A binder for this site on Hfq, an RNA-binding protein from Jannaschia sp., had to reconcile two kinds of chemistry: a strand edge whose backbone offered hydrogen bonds, and a surrounding surface on which nonpolar side chains lay among polar and charged ones. All structures described here, and every gain, loss or tie in binding, were computed rather than measured.

The target sequence was: MAENKQNLQDAFLNHVRKTKVPVTIFLINGVKLQGVITWFDNFCVLLRRDGQSQLVYKHAISTVMPAQPISLYDGEE

The starting design, an 85-residue minibinder, was: SRERREEVIEYMERYFREALSKGAPVRVKVFRDGEDYEIVASVSGNVVAYHRNLSKERLRRILEELIERFPYFREFREEFLRAVQ

This is the structural model for those sequences.
Amino acid sequence: MAENKQNLQDAFLNHVRKTKVPVTIFLINGVKLQGVITWFDNFCVLLRRDGQSQLVYKHAISTVMPAQPISLYDGEE
Amino acid sequence: SRERREEVIEYMERYFREALSKGAPVRVKVFRDGEDYEIVASVSGNVVAYHRNLSKERLRRILEELIERFPYFREFREEFLRAVQ
Repeated sequence: MAENKQNLQDAFLNHVRKTKVPVTIFLINGVKLQGVITWFDNFCVLLRRDGQSQLVYKHAISTVMPAQPISLYDGEE
Repeated sequence: SRERREEVIEYMERYFREALSKGAPVRVKVFRDGEDYEIVASVSGNVVAYHRNLSKERLRRILEELIERFPYFREFREEFLRAVQ
């Protein structure tokens, strides 16, 4: 079986939510969104910028890039 | 050019080129998410990009292009093939 690490997505999203690292979200339609992920569930994330929040469905997300590299796993070189 | 492929590869290429020039380890890990795939790119254990909603076909193209652009990834070819099966 391919890697079945649903915890990876949760680890990534929780890390950027807790640390408030800004992210750039690229949507499958080419739209770019920037902000801080403040909340998420199994289906969506909440992205906040300048006091405005928008709900982004995960199925519409192509890429999430943190503003700086983040460590999800201690000891990984 | 394909919008997703260009953006994803261009961003990763910048980080990968800098890291490889200094001998730092680069990792691309593939994960399955239902019918789609995800990849996580990292440099020295730090995540620089998280890509999702990749079809098997698009994932194969991305991984093949990574190997073509960066000979470093040739040693990961078997891992990539197993992950996309």

The binder's third strand ran along the target, with V47, Y50 and the following loop residue R52 forming backbone hydrogen bonds to target I70, V64 and S62, respectively. Its first helix covered target F26, M65 and P69, while its first two strands met the target helix around L8. Each mutant was made from the working design, the best at that point, and compared with it. All replacements were in the binder.

For the F31E, S44D and R52N mutant, predicted affinity fell relative to the starting design, which was retained. No reliable binding arrangement emerged. F31, in the first strand, had rested against target E3, K5 and L8, and R52 had engaged target K58, I61 and S62, whereas loop residue S44 had no persistent contact. Losing either the ring or the long arginine could have been costly, but their effects could not be separated.

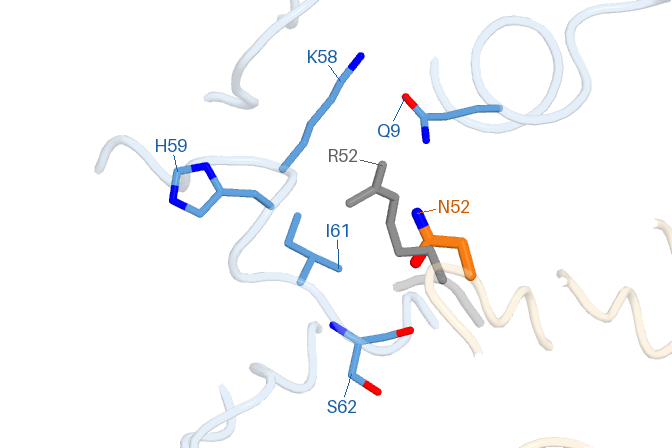
The R52N site with target Q9, K58, H59, I61 and S62; close-ups show the old side chain in gray, the new one in orange and target residues in blue. In every panel, a dashed line is a polar contact in that particular model; the text follows the consensus of the predictions, so the two can differ.

The predicted effect of H51I on binding was strongly favorable, and this mutant became the working design. In the third strand, histidine had packed against and hydrogen-bonded to target T63, yet isoleucine only grazed S62 and T63. Elsewhere, binder R4 gained contacts with target F26 and G30, and binder E7 formed a salt bridge with target K32, although R52 left target I61. The β-branched isoleucine may have steadied the strand and let the binder settle more closely.

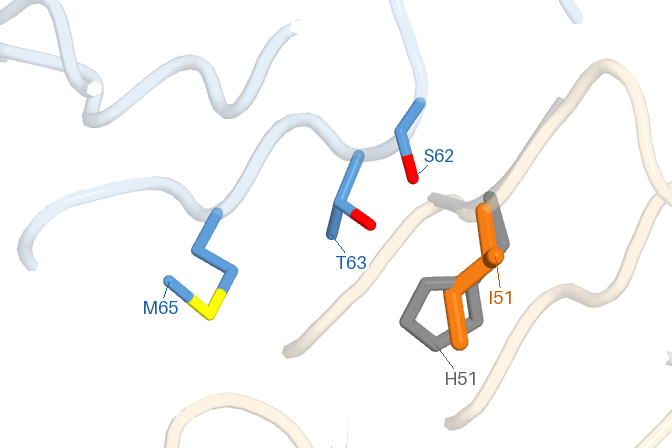
H51I beside target S62, T63 and M65.

With Y11E, the working design was predicted to be matched as a binder, and it stayed in place. The first-helix tyrosine had lain on target M65 and donated a hydrogen bond to the backbone of P66. Glutamate kept only the M65 contact, which binder A49 now shared, suggesting that the ring and its hydrogen bond were dispensable.

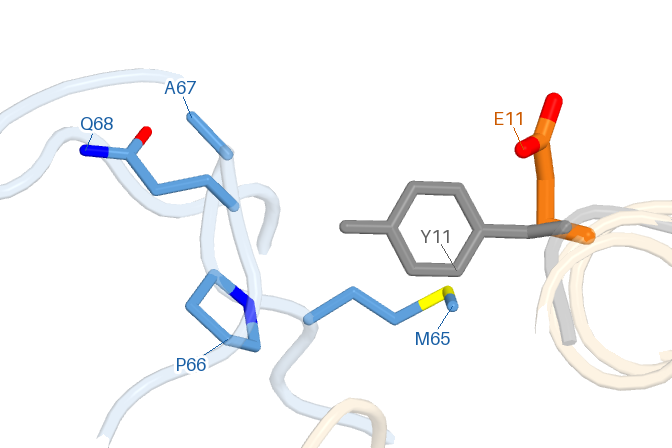
Y11E with target M65, P66, A67 and Q68.

For the mutant combining Y11L, E38Q and Y50H, modelled affinity dropped, and the set was discarded. L11 still touched target M65, and Q38, in the second strand, gained a hydrogen bond to target Q9. H50, however, lost the tyrosine's hydrogen bond to Q9 and its packing against target F12, while binder D33 lost a salt bridge to target K5. Poorer cover of F12 was one plausible cause among several.

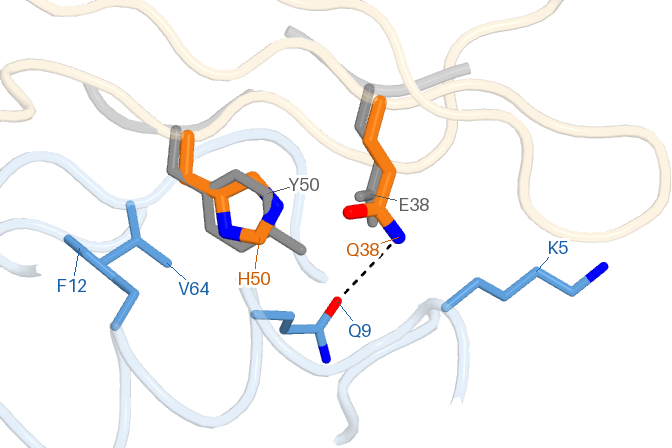
Y50H and E38Q near target K5, Q9, F12 and V64.

The computed effect of A49L on binding was severely detrimental, so alanine was kept. This third-strand residue had only brushed target V64, M65 and P66, whereas leucine pressed against T63 and M65. The added contact evidently did not help, perhaps because a bulky side chain strained the close approach of the paired strands.

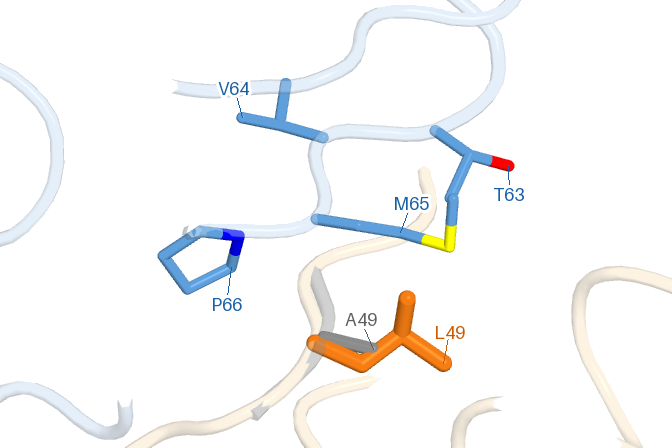
A49L facing target T63, V64, M65 and P66.

Against N46F, the working design was expected to remain by far the better binder. At the start of the third strand, both asparagine and phenylalanine lay against target P69, I70 and S71. The contacts did not explain the loss, though a rigid aromatic ring may have suited this loop surface less well than a polar side chain.

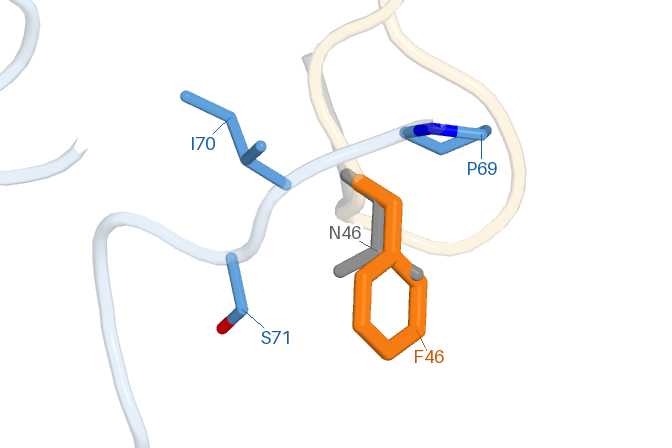
N46F alongside target P69, I70 and S71.

For Y11M, predicted affinity stayed level, and the replacement was not adopted. Like glutamate, methionine retained the contact with target M65 and gave up the hydrogen bond to P66. That charged and nonpolar side chains fared alike implied a permissive position.

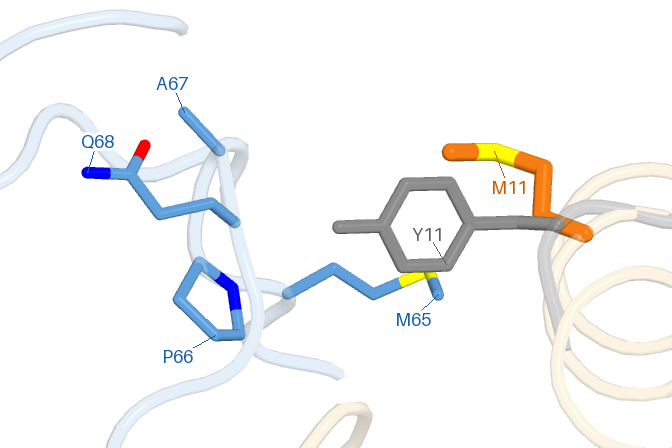
Y11M with target M65, P66, A67 and Q68.

The modelled effect of V48I on binding was favorable, and it entered the working design. Both residues packed from the third strand onto target P69. No new partner appeared, but the extra methylene presumably fitted the proline ring more fully while preserving the β-branching that suits a strand.

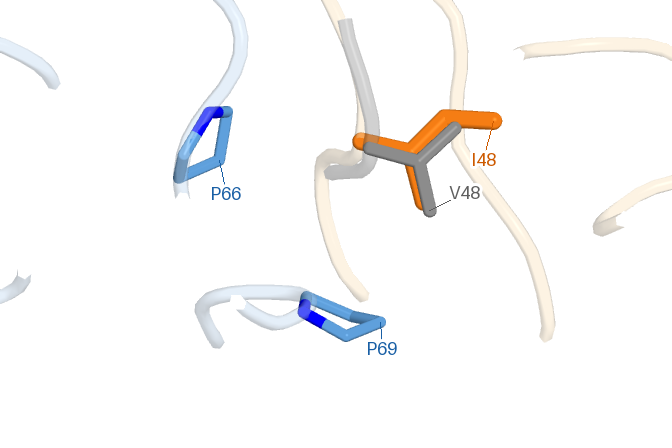
V48I next to target P66 and P69.

When Y11F, R32V and R82K were introduced together, the unchanged working design was predicted to bind better and was kept. F11 held target M65 but lacked the hydroxyl that had bonded to P66. V32, in the first strand, lost a marginal contact with target K5, and position 82, in the third helix, had no lasting contact in either form. Since other replacements had shed the P66 bond harmlessly, these contacts offered no clear explanation.

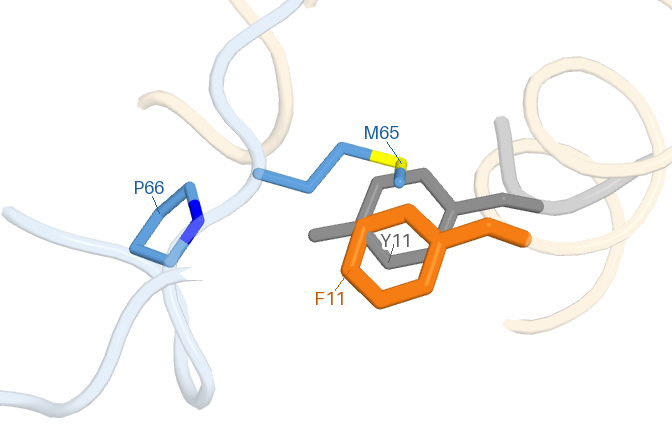
Y11F with target M65 and P66.

For the R4S and A83V mutant, computed affinity declined, and neither replacement was carried forward. R4, in the loop before the first helix, had packed on target F26 and G30 and hydrogen-bonded to the G30 backbone; the short serine reached only F26. Position 83, in the third helix, made no steady contact. The loss at G30 may have mattered, though an effect of valine on the fold could not be excluded.

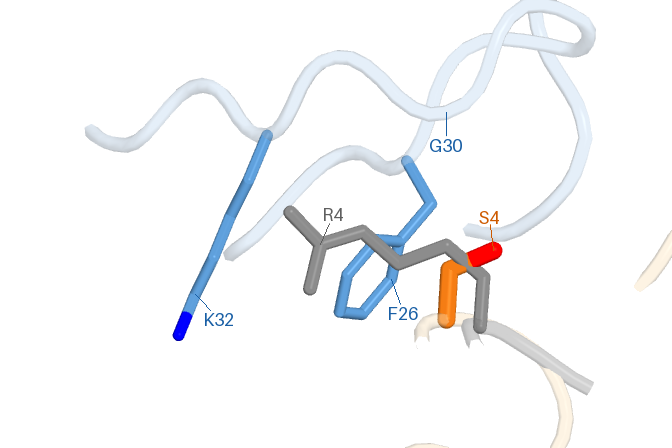
R4S near target F26, G30 and K32.

The predicted effect of F31P on binding was highly detrimental, and it was rejected. Phenylalanine had packed on target L8, but the mutant could not be placed on the target with confidence. Proline removes both the ring and a backbone amide hydrogen, so it may have disrupted the first strand as well as the contact.

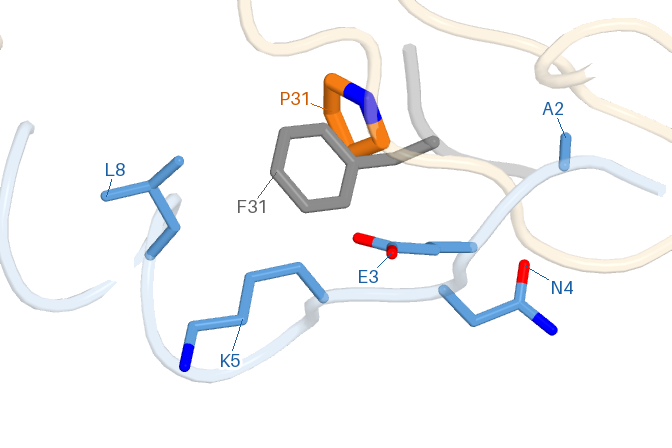
F31P, with the mutant overlaid on the earlier design's pose, near target A2, E3, N4, K5 and L8.

With N46K and K56R, the working design was predicted to be outperformed, and both were adopted. K46 lay on target P69 and I70, though in this model it no longer touched S71. Position 56, in the second helix, had no stable contact before or after. Lysine can rest its flexible chain on a surface while leaving its charge in water, which might explain its contrast with phenylalanine, but neither replacement was tested alone.

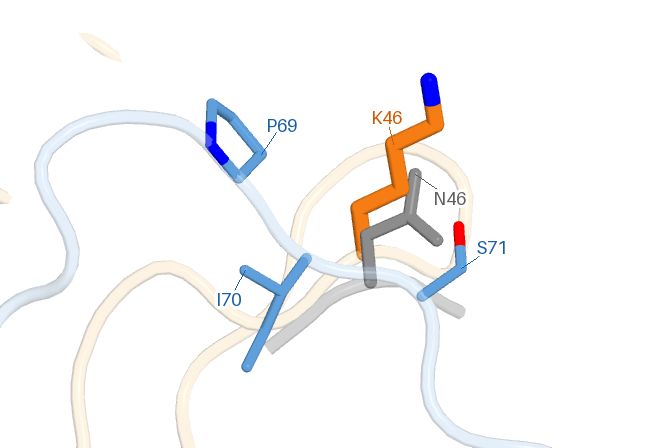
N46K alongside target P69, I70 and S71.

For the R4M and A83K mutant, modelled affinity fell, leaving the working design unchanged. Methionine packed on target F26 and S62 but could not reproduce the arginine's hydrogen bond to G30, and K83 made no steady contact. As with R4S, the G30 bond went unreplaced, but position 83 had again changed too, leaving the cause uncertain.

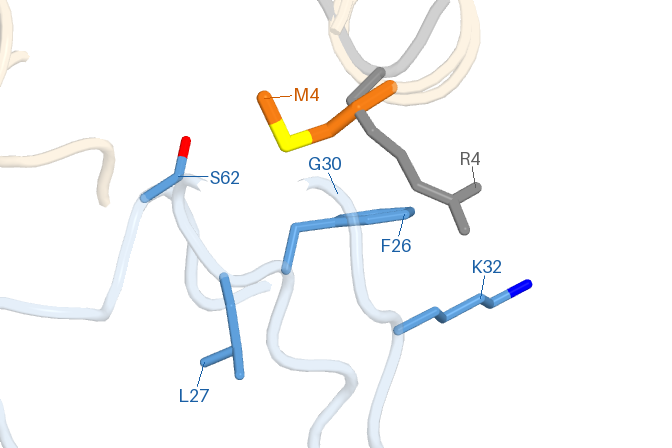
R4M among target F26, L27, G30, K32 and S62.

The computed effect of Y50I on binding was neutral, so tyrosine remained at this stage. Isoleucine gave up the contacts with target Q9 but preserved the packing on F12 and the backbone pairing with V64, while binder E38 gained a salt bridge to target K5. Nonpolar cover of F12 therefore seemed more important than the tyrosine hydroxyl.

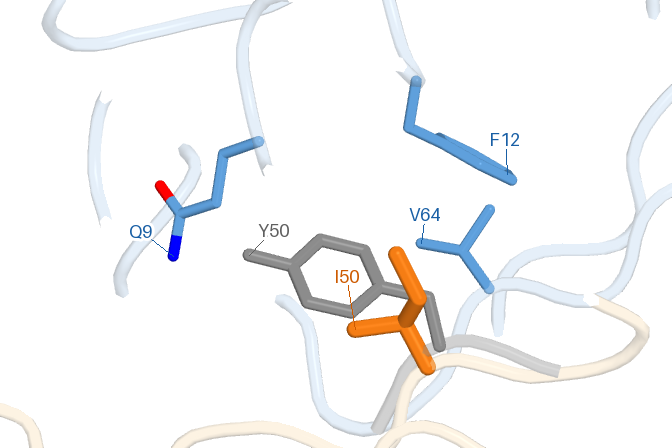
Y50I with target Q9, F12 and V64.

With R4M, E38L and Y50I combined, the working design was expected to be surpassed, and this mutant succeeded it. I50 again covered target F12, and L38 packed on target Q9, which glutamate had scarcely reached. Binder D33 exchanged its salt bridge with target K5 for a hydrogen bond to Q9. M4 had no steady contact, but binder R5 took over the F26 packing and the G30 hydrogen bond. That compensation and the leucine's packing may both have helped, although no single replacement could be credited.

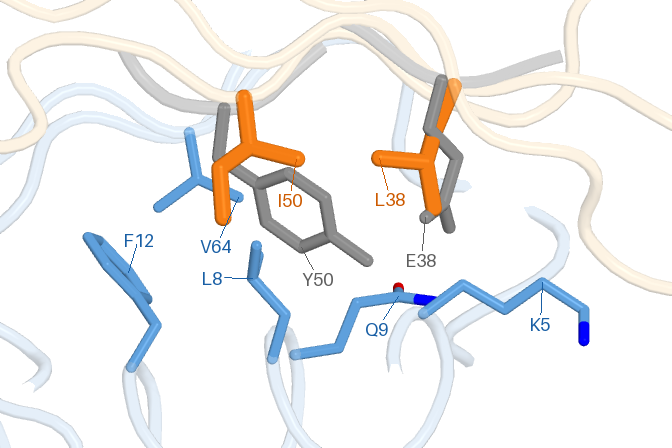
Y50I and E38L near target K5, L8, Q9, F12 and V64.

For the R32N and I50R mutant, predicted affinity fell steeply, and it was set aside. N32 lost a faint contact with target K5. R50 touched target Q9 and F12 and still paired with V64, but binder R5 lost F26 and G30, and D33 lost Q9. A charge in the nonpolar patch at F12 was probably unfavorable, although both losing mutants altered at position 32 had also removed that arginine.

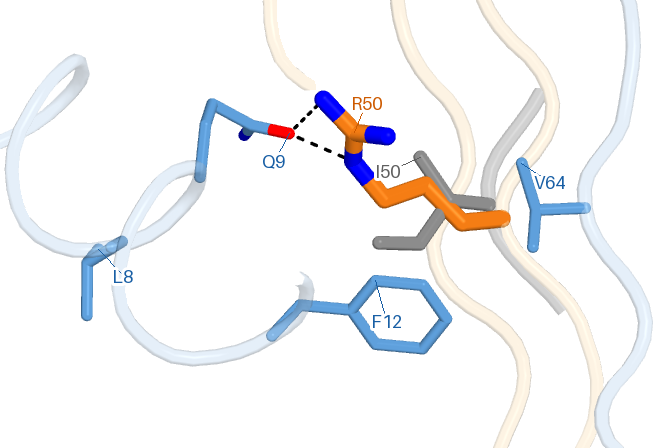
I50R with target L8, Q9, F12 and V64.

The modelled effect of N53R on binding was neutral, and asparagine was retained. From the loop after the third strand, it had hydrogen-bonded to the backbone of target K58, H59 and I61. Arginine kept only the H59 bond and added packing on target I28, while binder R52 lost its packing on K58 and I61. Gains and losses apparently balanced.

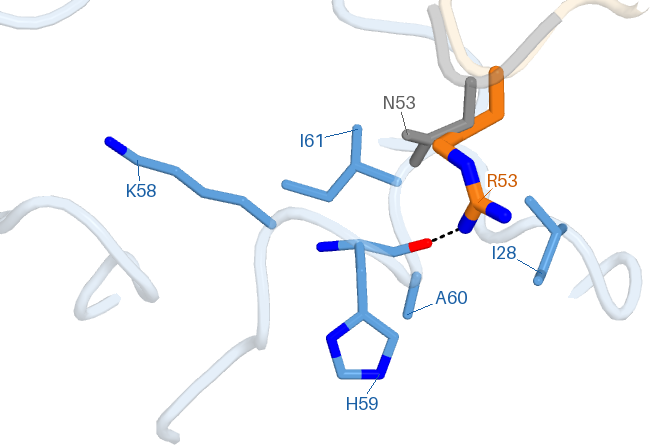
N53R near target I28, K58, H59, A60 and I61.

The best design overall carried R4M, E38L, N46K, V48I, Y50I, H51I and K56R. It had a confidently modelled interface and was predicted to bind far better than the starting design.

Its sequence was: SREMREEVIEYMERYFREALSKGAPVRVKVFRDGEDYLIVASVSGKVIAIIRNLSRERLRRILEELIERFPYFREFREEFLRAVQ

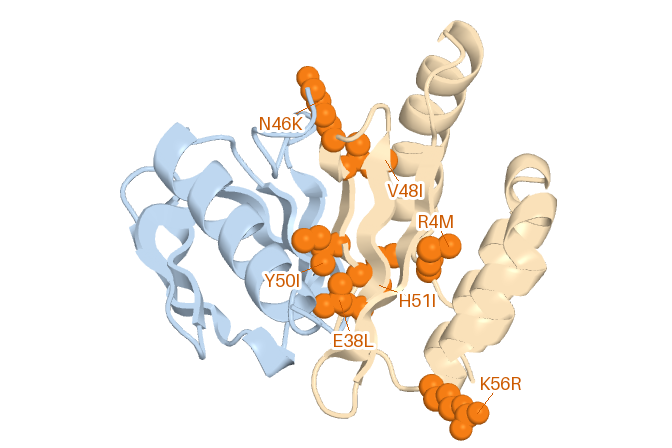
The whole final complex, with the target in pale blue, the binder in pale orange and side chains that differ from the start as orange spheres.

Taken together, the predictions favored a binder whose third strand paired with the target backbone at V64 and I70, followed by R52 and N53 engaging the target segment from K58 to S62. Along that strand they favored isoleucine at 48 against target P69, a small residue at 49, a nonpolar surface at 50 against target F12, and isoleucine over histidine at 51. On the flanks, the best design kept F31 on target L8 and an N-terminal arginine reaching target F26 and G30; lysine at 46 and leucine at 38 were supported only in combination with other replacements. Positions 11 and 53 tolerated change. The predictions argued against proline at 31, an aromatic ring at 46, bulk at 49 and, less certainly, a charge at 50 or loss of the arginine at 32.